Client: The target is an (S)-ureidoglycine aminohydrolase cupin domain-containing protein from Pseudomonadota: MSQIKIEHNPSEERLQELGVSGWEIWEKEVSKFPIDFDETECAYVLDGEILVTPAGGEPVRILPGDLVVFPAGLDSQWEVVKPLRKHYSYDFPDGI

The starting nanobody, numbered sequentially, is: QVQLQESGGGLVQAGGSLRLSCAASGSISSRAYMTWYRQAPGKQREWVATMSFKPMALYASSVEGRFTLSRDNAKNTVYLQMNSLKPEDTAVYYCNLMQRYVDYWGQGTQVTVSS

Modelled complex:
Amino acid sequence: MSQIKIEHNPSEERLQELGVSGWEIWEKEVSKFPIDFDETECAYVLDGEILVTPAGGEPVRILPGDLVVFPAGLDSQWEVVKPLRKHYSYDFPDGI
Amino acid sequence: QVQLQESGGGLVQAGGSLRLSCAASGSISSRAYMTWYRQAPGKQREWVATMSFKPMALYASSVEGRFTLSRDNAKNTVYLQMNSLKPEDTAVYYCNLMQRYVDYWGQGTQVTVSS
Repeated sequence: MSQIKIEHNPSEERLQELGVSGWEIWEKEVSKFPIDFDETECAYVLDGEILVTPAGGEPVRILPGDLVVFPAGLDSQWEVVKPLRKHYSYDFPDGI
Repeated sequence: QVQLQESGGGLVQAGGSLRLSCAASGSISSRAYMTWYRQAPGKQREWVATMSFKPMALYASSVEGRFTLSRDNAKNTVYLQMNSLKPEDTAVYYCNLMQRYVDYWGQGTQVTVSS
């Protein structure tokens, strides 16, 4: 379970059931940096564009409306292509 | 809280070198990312280079091969060695530290490269 999982454009009802509006928001300008995940993170992208490349893997493009799970143990390289705004949480319902 | 202090800016001739320092103090995670940005008058702030806790340095294409990051973990300090400086490198250089999705900024240090 070390793969990034993406659900494209979940319904408003699903986002409400998950409690996304209550998650923290993070913004990041155009840049490159690594993120190594100690804990599983779920994120919902509000604006921007990123490429996330797992160590030893292929780049994954993430866009507005993507609900994304970054599993614990993922070492990744991030490129912010367009200024990013996203919700994120480490405490979210199972079954994403 | 985190405080950042940049130093090492100044005036230098084109082709010259400068070394910037960013010293961080306060409650700093071993997984913090320290980043240099720069901003020239009338321009958007641009990313220059990032140093992660896994001594991995990443560079913007405009500076790669000329700028080198290094760090001293015991002092929570990142250094930016700037070689082969060009007038277009003239800017205020800002140090940034990011941890737990919070950004901290220094006040900036001026670098001026004369032709």

Consultant: All structures and outcomes here are model predictions, so experiments could find different effects on binding.

Client: What does Y to I at binder position 101 do?

Consultant: This CDR3 tyrosine rests against target W26, E41, K86 and Y88, hydrogen bonding to E41 and K86. The variant ranks lower and has no reliable placement. Isoleucine probably misses both the ring and the hydroxyl.

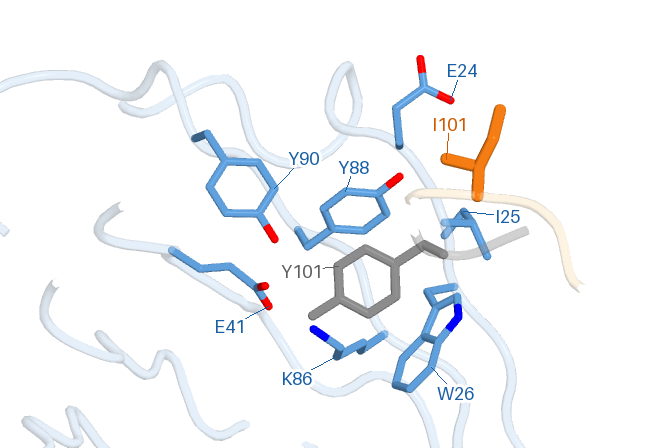
Y to I at position 101 near target W26, E41 and K86, with the old side chain gray, the new orange and the target blue. These views use one predicted model apiece and draw its polar contacts as dashes; a bond that most other predictions lack is treated as absent in the text.

Client: And L to F at position 58, with Y to P at 101?

Consultant: L58, in CDR2, touches target K32, F33 and Q77; Y101 has the contacts just described. The pair is inferior by the score, with an uncertain binding mode. Proline may distort the loop, though either change could be responsible.

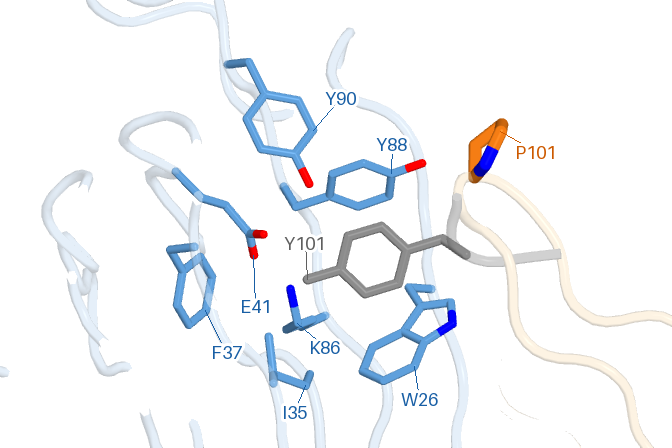
Y to P at position 101 near target W26, E41 and Y88.

Client: Y to R at position 33 and T to E at 50?

Consultant: Y33, in CDR1, contacts target P34 and I35 and hydrogen bonds to the P34 backbone. T50, in CDR2, bonds to the target's K32 backbone and touches its F33. This step ranks lower, without a dependable complex. Long, charged side chains may suit this largely nonpolar patch poorly.

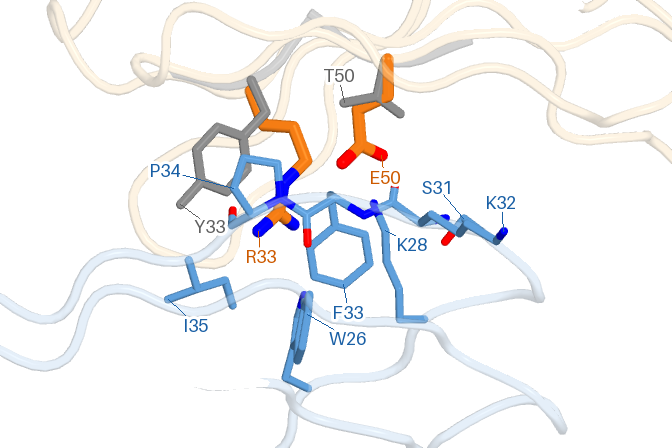
Y to R at 33 and T to E at 50, overlaid on the earlier pose near target K32, F33 and P34.

Client: T to Y at position 50, plus K to N at 54?

Consultant: T50 holds that backbone bond, while K54 in CDR2 forms salt bridges with target D36 and D75. The result is inferior by the score and cannot be placed confidently. Tyrosine may be too bulky, and asparagine lacks the charge.

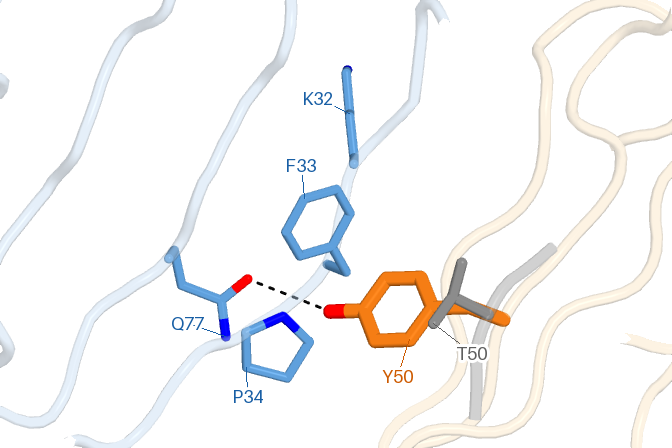
T to Y at position 50 near target K32, F33 and P34.

Client: What about R to K at position 31?

Consultant: R31, in CDR1, pairs with target D38. Lysine ranks higher, making this the parent sequence. The salt bridge persists, while binder K54 loses its bridge to D75 and its packing on D36, and L58 leaves Q77. These contacts don't explain the gain.

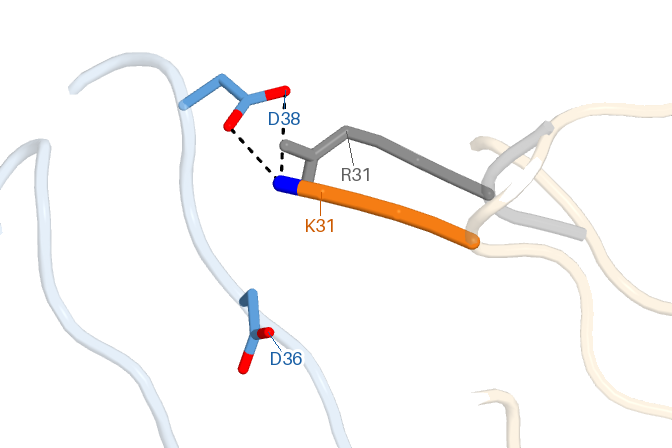
R to K at position 31 near target D36 and D38.

Client: Y to F at position 33 and Y to A at 101?

Consultant: In this parent, Y33 hydrogen bonds to target K28 and touches target F33; Y101 retains its original partners. The variant ranks far lower, with no trustworthy pose. Both hydroxyls go, and alanine probably leaves a gap beside W26.

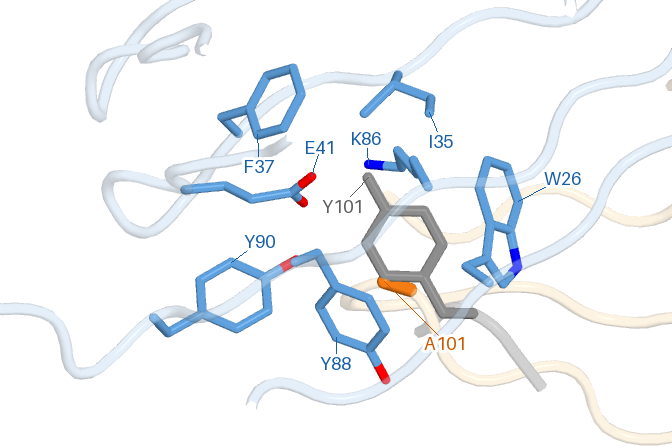
Y to A at position 101 near target W26, E41 and Y88.

Client: Y to H at position 101 alone?

Consultant: The tyrosine bonds to both E41 and K86 on the target. Histidine is inferior by the score. It still touches W26 and Y88 and bonds to E41, adding a bond to Y90, but loses K86. Its shorter reach may be the cost.

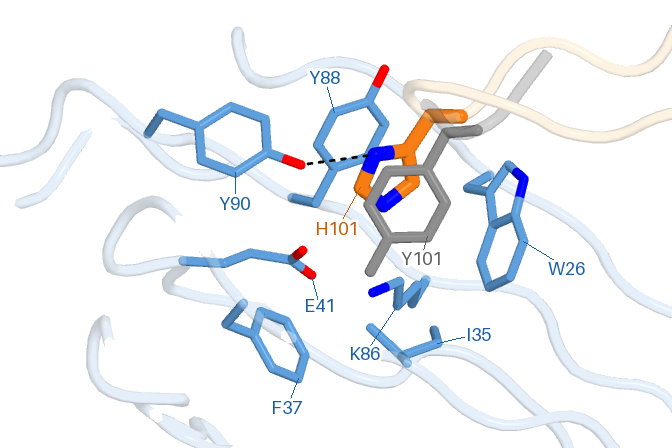
Y to H at position 101 near target E41, K86 and Y90.

Client: S to D at position 52 with M to L at 56?

Consultant: Both lie in CDR2, where S52 touches target P34 and M56 has no consistent partner. The pair is far superior by the score and is carried forward. D52, L56 and binder Y33 all meet P34; binder K31 gains contact with D36 as F53 loses it. Fuller enclosure of the proline may help, though neither change can be credited separately.

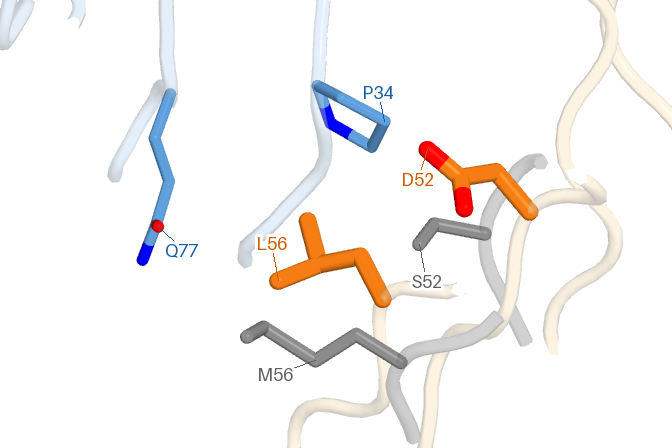
S to D at 52 and M to L at 56 near target P34 and Q77.

Client: D to T at position 52 and L to I at 58?

Consultant: D52 sits against target P34, and L58 against K32, F33 and Q77. This step ranks far lower. T52 keeps P34, but I58 misses Q77 and binder Y33 loses its K28 bond. Branching near the backbone may alter the fit.

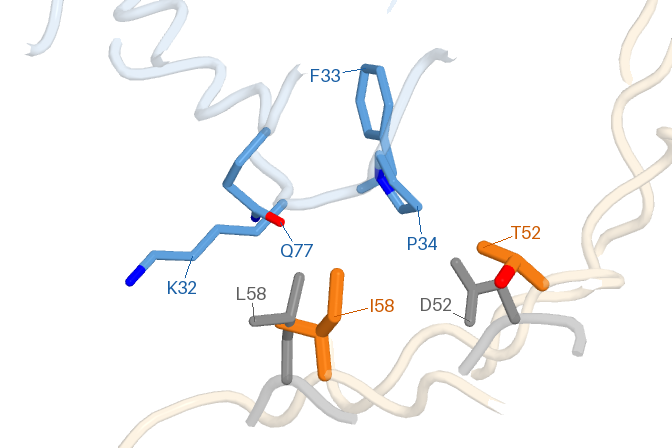
D to T at 52 and L to I at 58 near target K32, P34 and Q77.

Client: L to V at position 58, with Y to H at 101?

Consultant: L58 reaches target K32, F33 and Q77, and Y101 spans E41 and K86. By the score this is far inferior, and its placement is unresolved. Histidine already costs something alone; shortening the leucine may compound that.

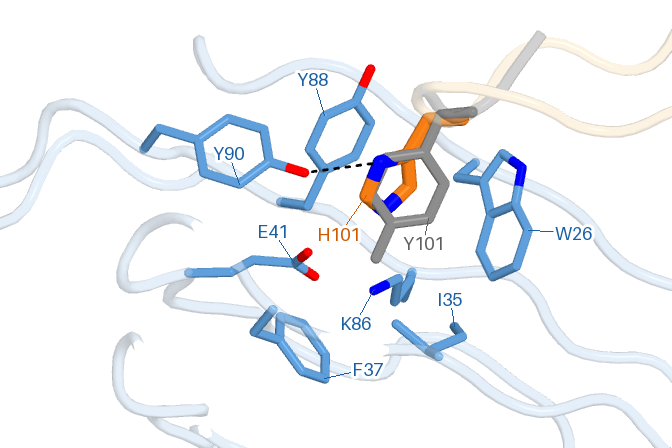
Y to H at position 101 near target W26, E41 and K86.

Client: D to E at position 103?

Consultant: D103, in CDR3, forms a salt bridge with target K28. Glutamate ranks about level, so the parent sequence stays. The bridge survives, but E103 approaches the like-charged target E29. Binder Y37 gains bonds to K28 and E29, while Y33 and R45 respectively lose theirs, so the effects may cancel.

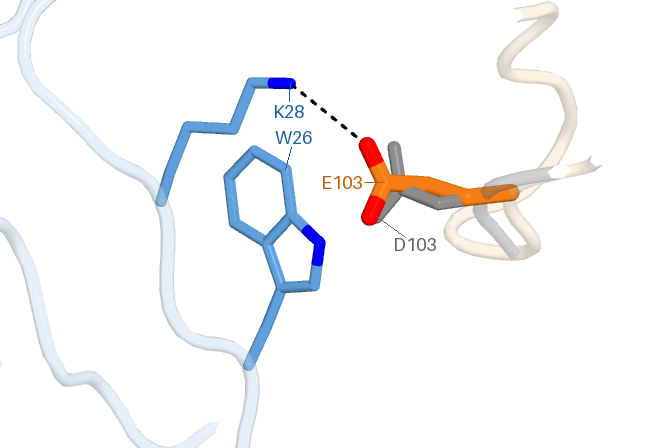
D to E at position 103 near target W26 and K28.

Client: T to Q at position 50 and Y to K at 101?

Consultant: T50 bonds to the target's K32 backbone, and Y101 lies against W26 and Y88. The combination ranks far lower, leaving no convincing arrangement. Flexible chains probably replace a compact residue and a flat ring poorly.

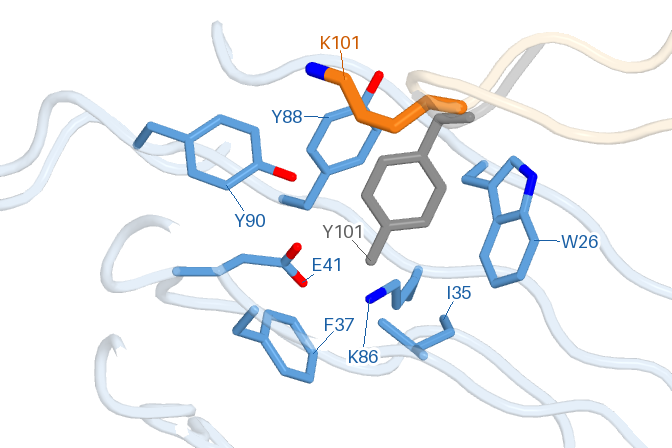
Y to K at position 101, overlaid on the earlier pose near target W26, E41 and K86.

Client: Y to K at position 101 with D to Y at 103?

Consultant: The old residues bond to target E41 and K86, and to K28, respectively. This variant is far inferior by the score. K101 pairs with target E39 instead, and Y103 only grazes W26 and K28. The new bridge apparently cannot replace the lost contacts.

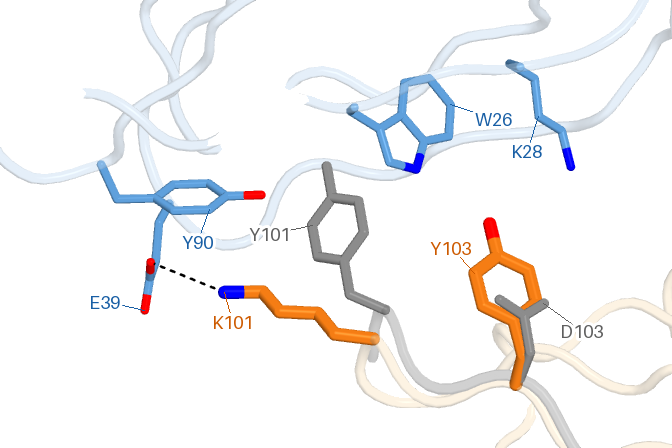
Y to K at 101 and D to Y at 103 near target W26, K28 and E39, with the old binder overlaid on the new pose.

Client: T to Y at position 50 and Y to H at 101?

Consultant: T50 nestles by target K32 and F33, while Y101 links E41 and K86. Together the changes rank far lower, with no settled pose. Crowding at 50 may add to histidine's shortfall.

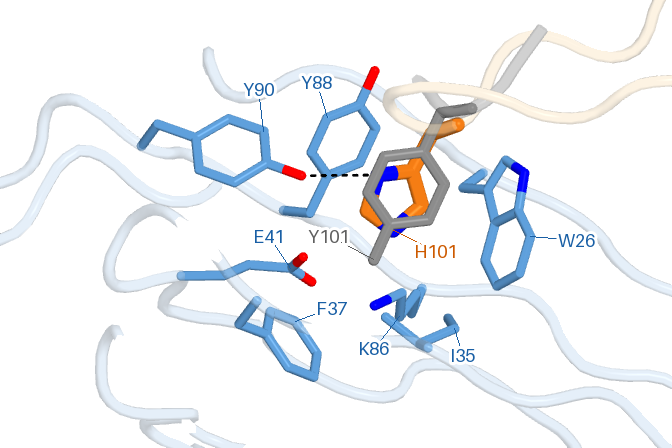
Y to H at position 101 near target E41, K86 and Y88.

Client: Y to W at position 33 and D to N at 52?

Consultant: Y33 bonds to target K28 and touches its F33 and P34; D52 also touches P34. The score marks this as far inferior. W33 meets F33 and I35 but leaves K28 and P34, and N52 hardly reaches P34. Loosening around the proline is a plausible cause.

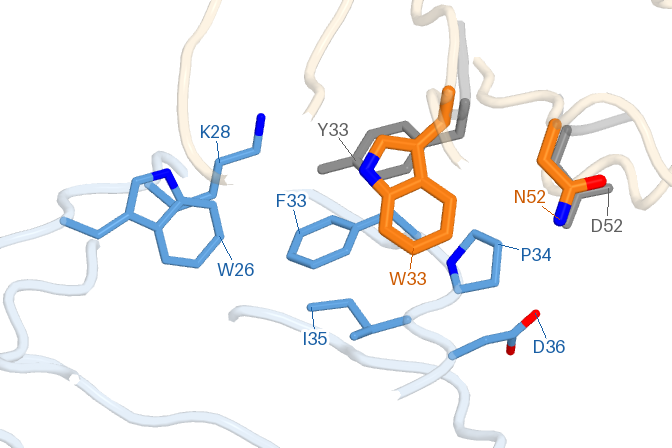
Y to W at 33 and D to N at 52 near target F33, P34 and I35.

Client: Y to V at position 33 and A to K at 57?

Consultant: Y33 has those same partners, and A57 in CDR2 has no lasting contact. The variant ranks higher and becomes the parent sequence. V33 touches only P34, and K57 finds no regular partner. Binder M98 gains target W26 and F33, and Y101 gains I35. Valine may let CDR3 settle closer, although its effect isn't isolated.

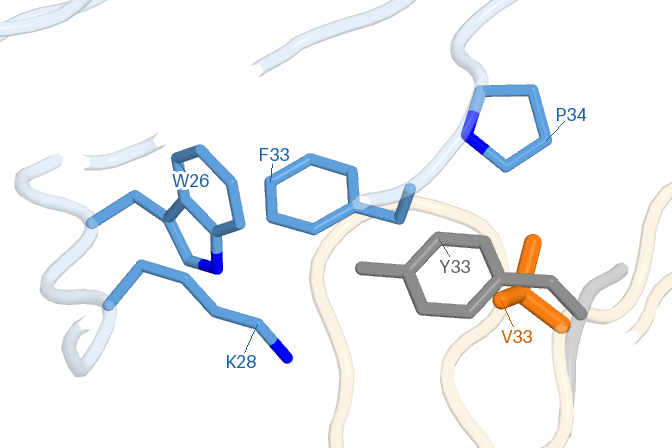
Y to V at position 33 near target K28, F33 and P34.

Client: V to I at position 33, with L to E at 56?

Consultant: Both binder residues lean on target P34. This step is inferior by the score. I33 adds target F33, but E56 leaves P34 and merely brushes Q77, which binder L58 loses. Removing nonpolar cover from the proline may be the problem.

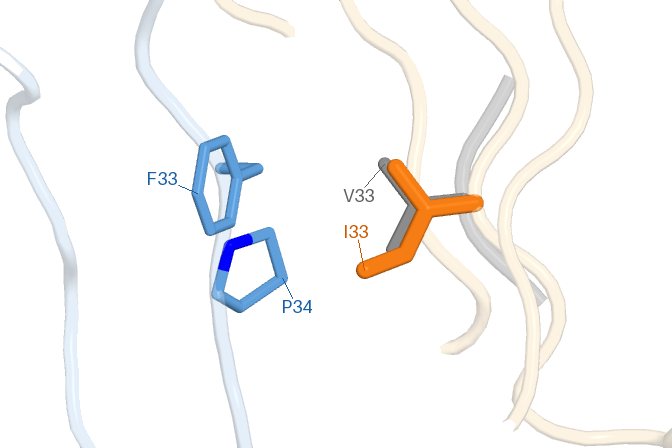
V to I at position 33 near target F33 and P34.

Client: V to M at position 33 and T to R at 50?

Consultant: V33 touches target P34, and T50 holds the K32 backbone. The pair ranks far lower, and no pose is reliable. Longer side chains may overcrowd this region.

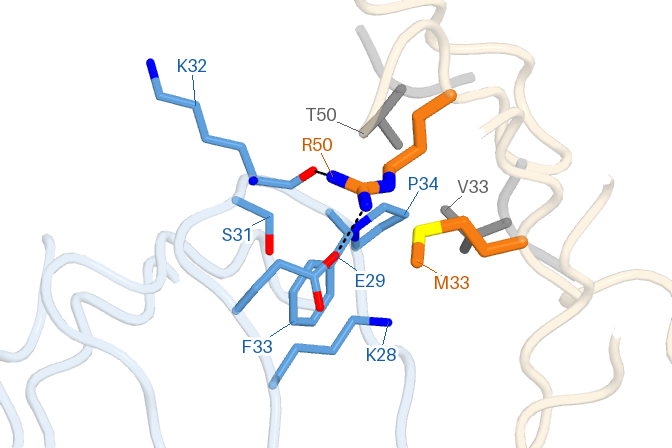
V to M at 33 and T to R at 50 near target K32, F33 and P34.

Client: T to D at position 50 and Y to R at 101?

Consultant: T50 keeps its backbone bond; Y101 now touches target W26, I35, E41 and Y88, bonding to E41 and K86. The variant is far inferior by the score. D50 touches F33 without the backbone bond. R101 bridges to E41 but lies near the positive K86. Both the lost bond and repulsion could contribute.

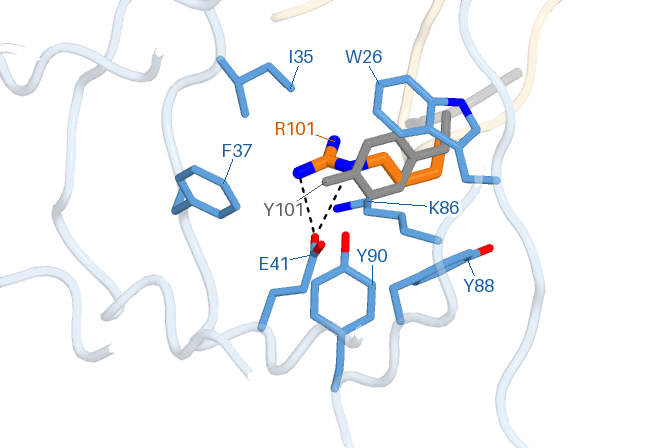
Y to R at position 101 near target W26, E41 and K86.

Client: Which design is best overall?

Consultant: The one carrying K31, V33, D52, L56 and K57. It ranks far higher than the start, with a confidently predicted interface: QVQLQESGGGLVQAGGSLRLSCAASGSISSKAVMTWYRQAPGKQREWVATMDFKPLKLYASSVEGRFTLSRDNAKNTVYLQMNSLKPEDTAVYYCNLMQRYVDYWGQGTQVTVSS

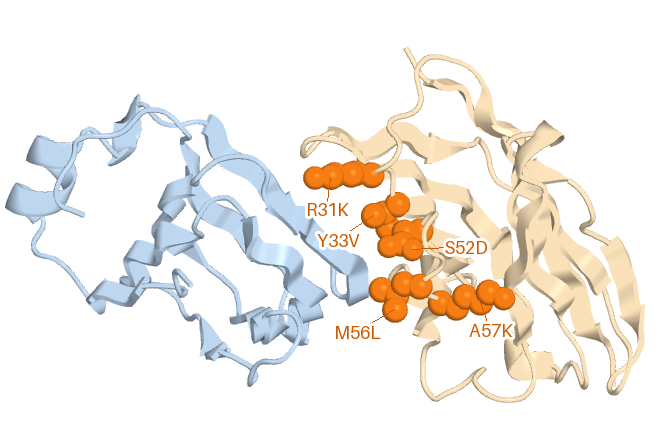
The final complex, with the target pale blue, the binder pale orange and changed side chains as orange spheres.

Client: What does this target want from a binder?

Consultant: The predictions favor tyrosine at binder position 101, its ring against target W26 and Y88 and its hydroxyl serving the oppositely charged E41 and K86. They favor close cover of target P34 by V33, D52 and L56, with M98 against W26 and F33. Small, polar T50 supplies the K32 backbone bond, and L58 packs alongside.

Around these, binder K31, K54, R45 and D103 complement target D38, D36, E29 and K28 respectively, and glutamate also serves at 103. The predictions discourage replacing Y101, adding bulk or charge at 50, swapping L58 and making 56 acidic, although the evidence at 50, 56 and 58 comes only from paired changes.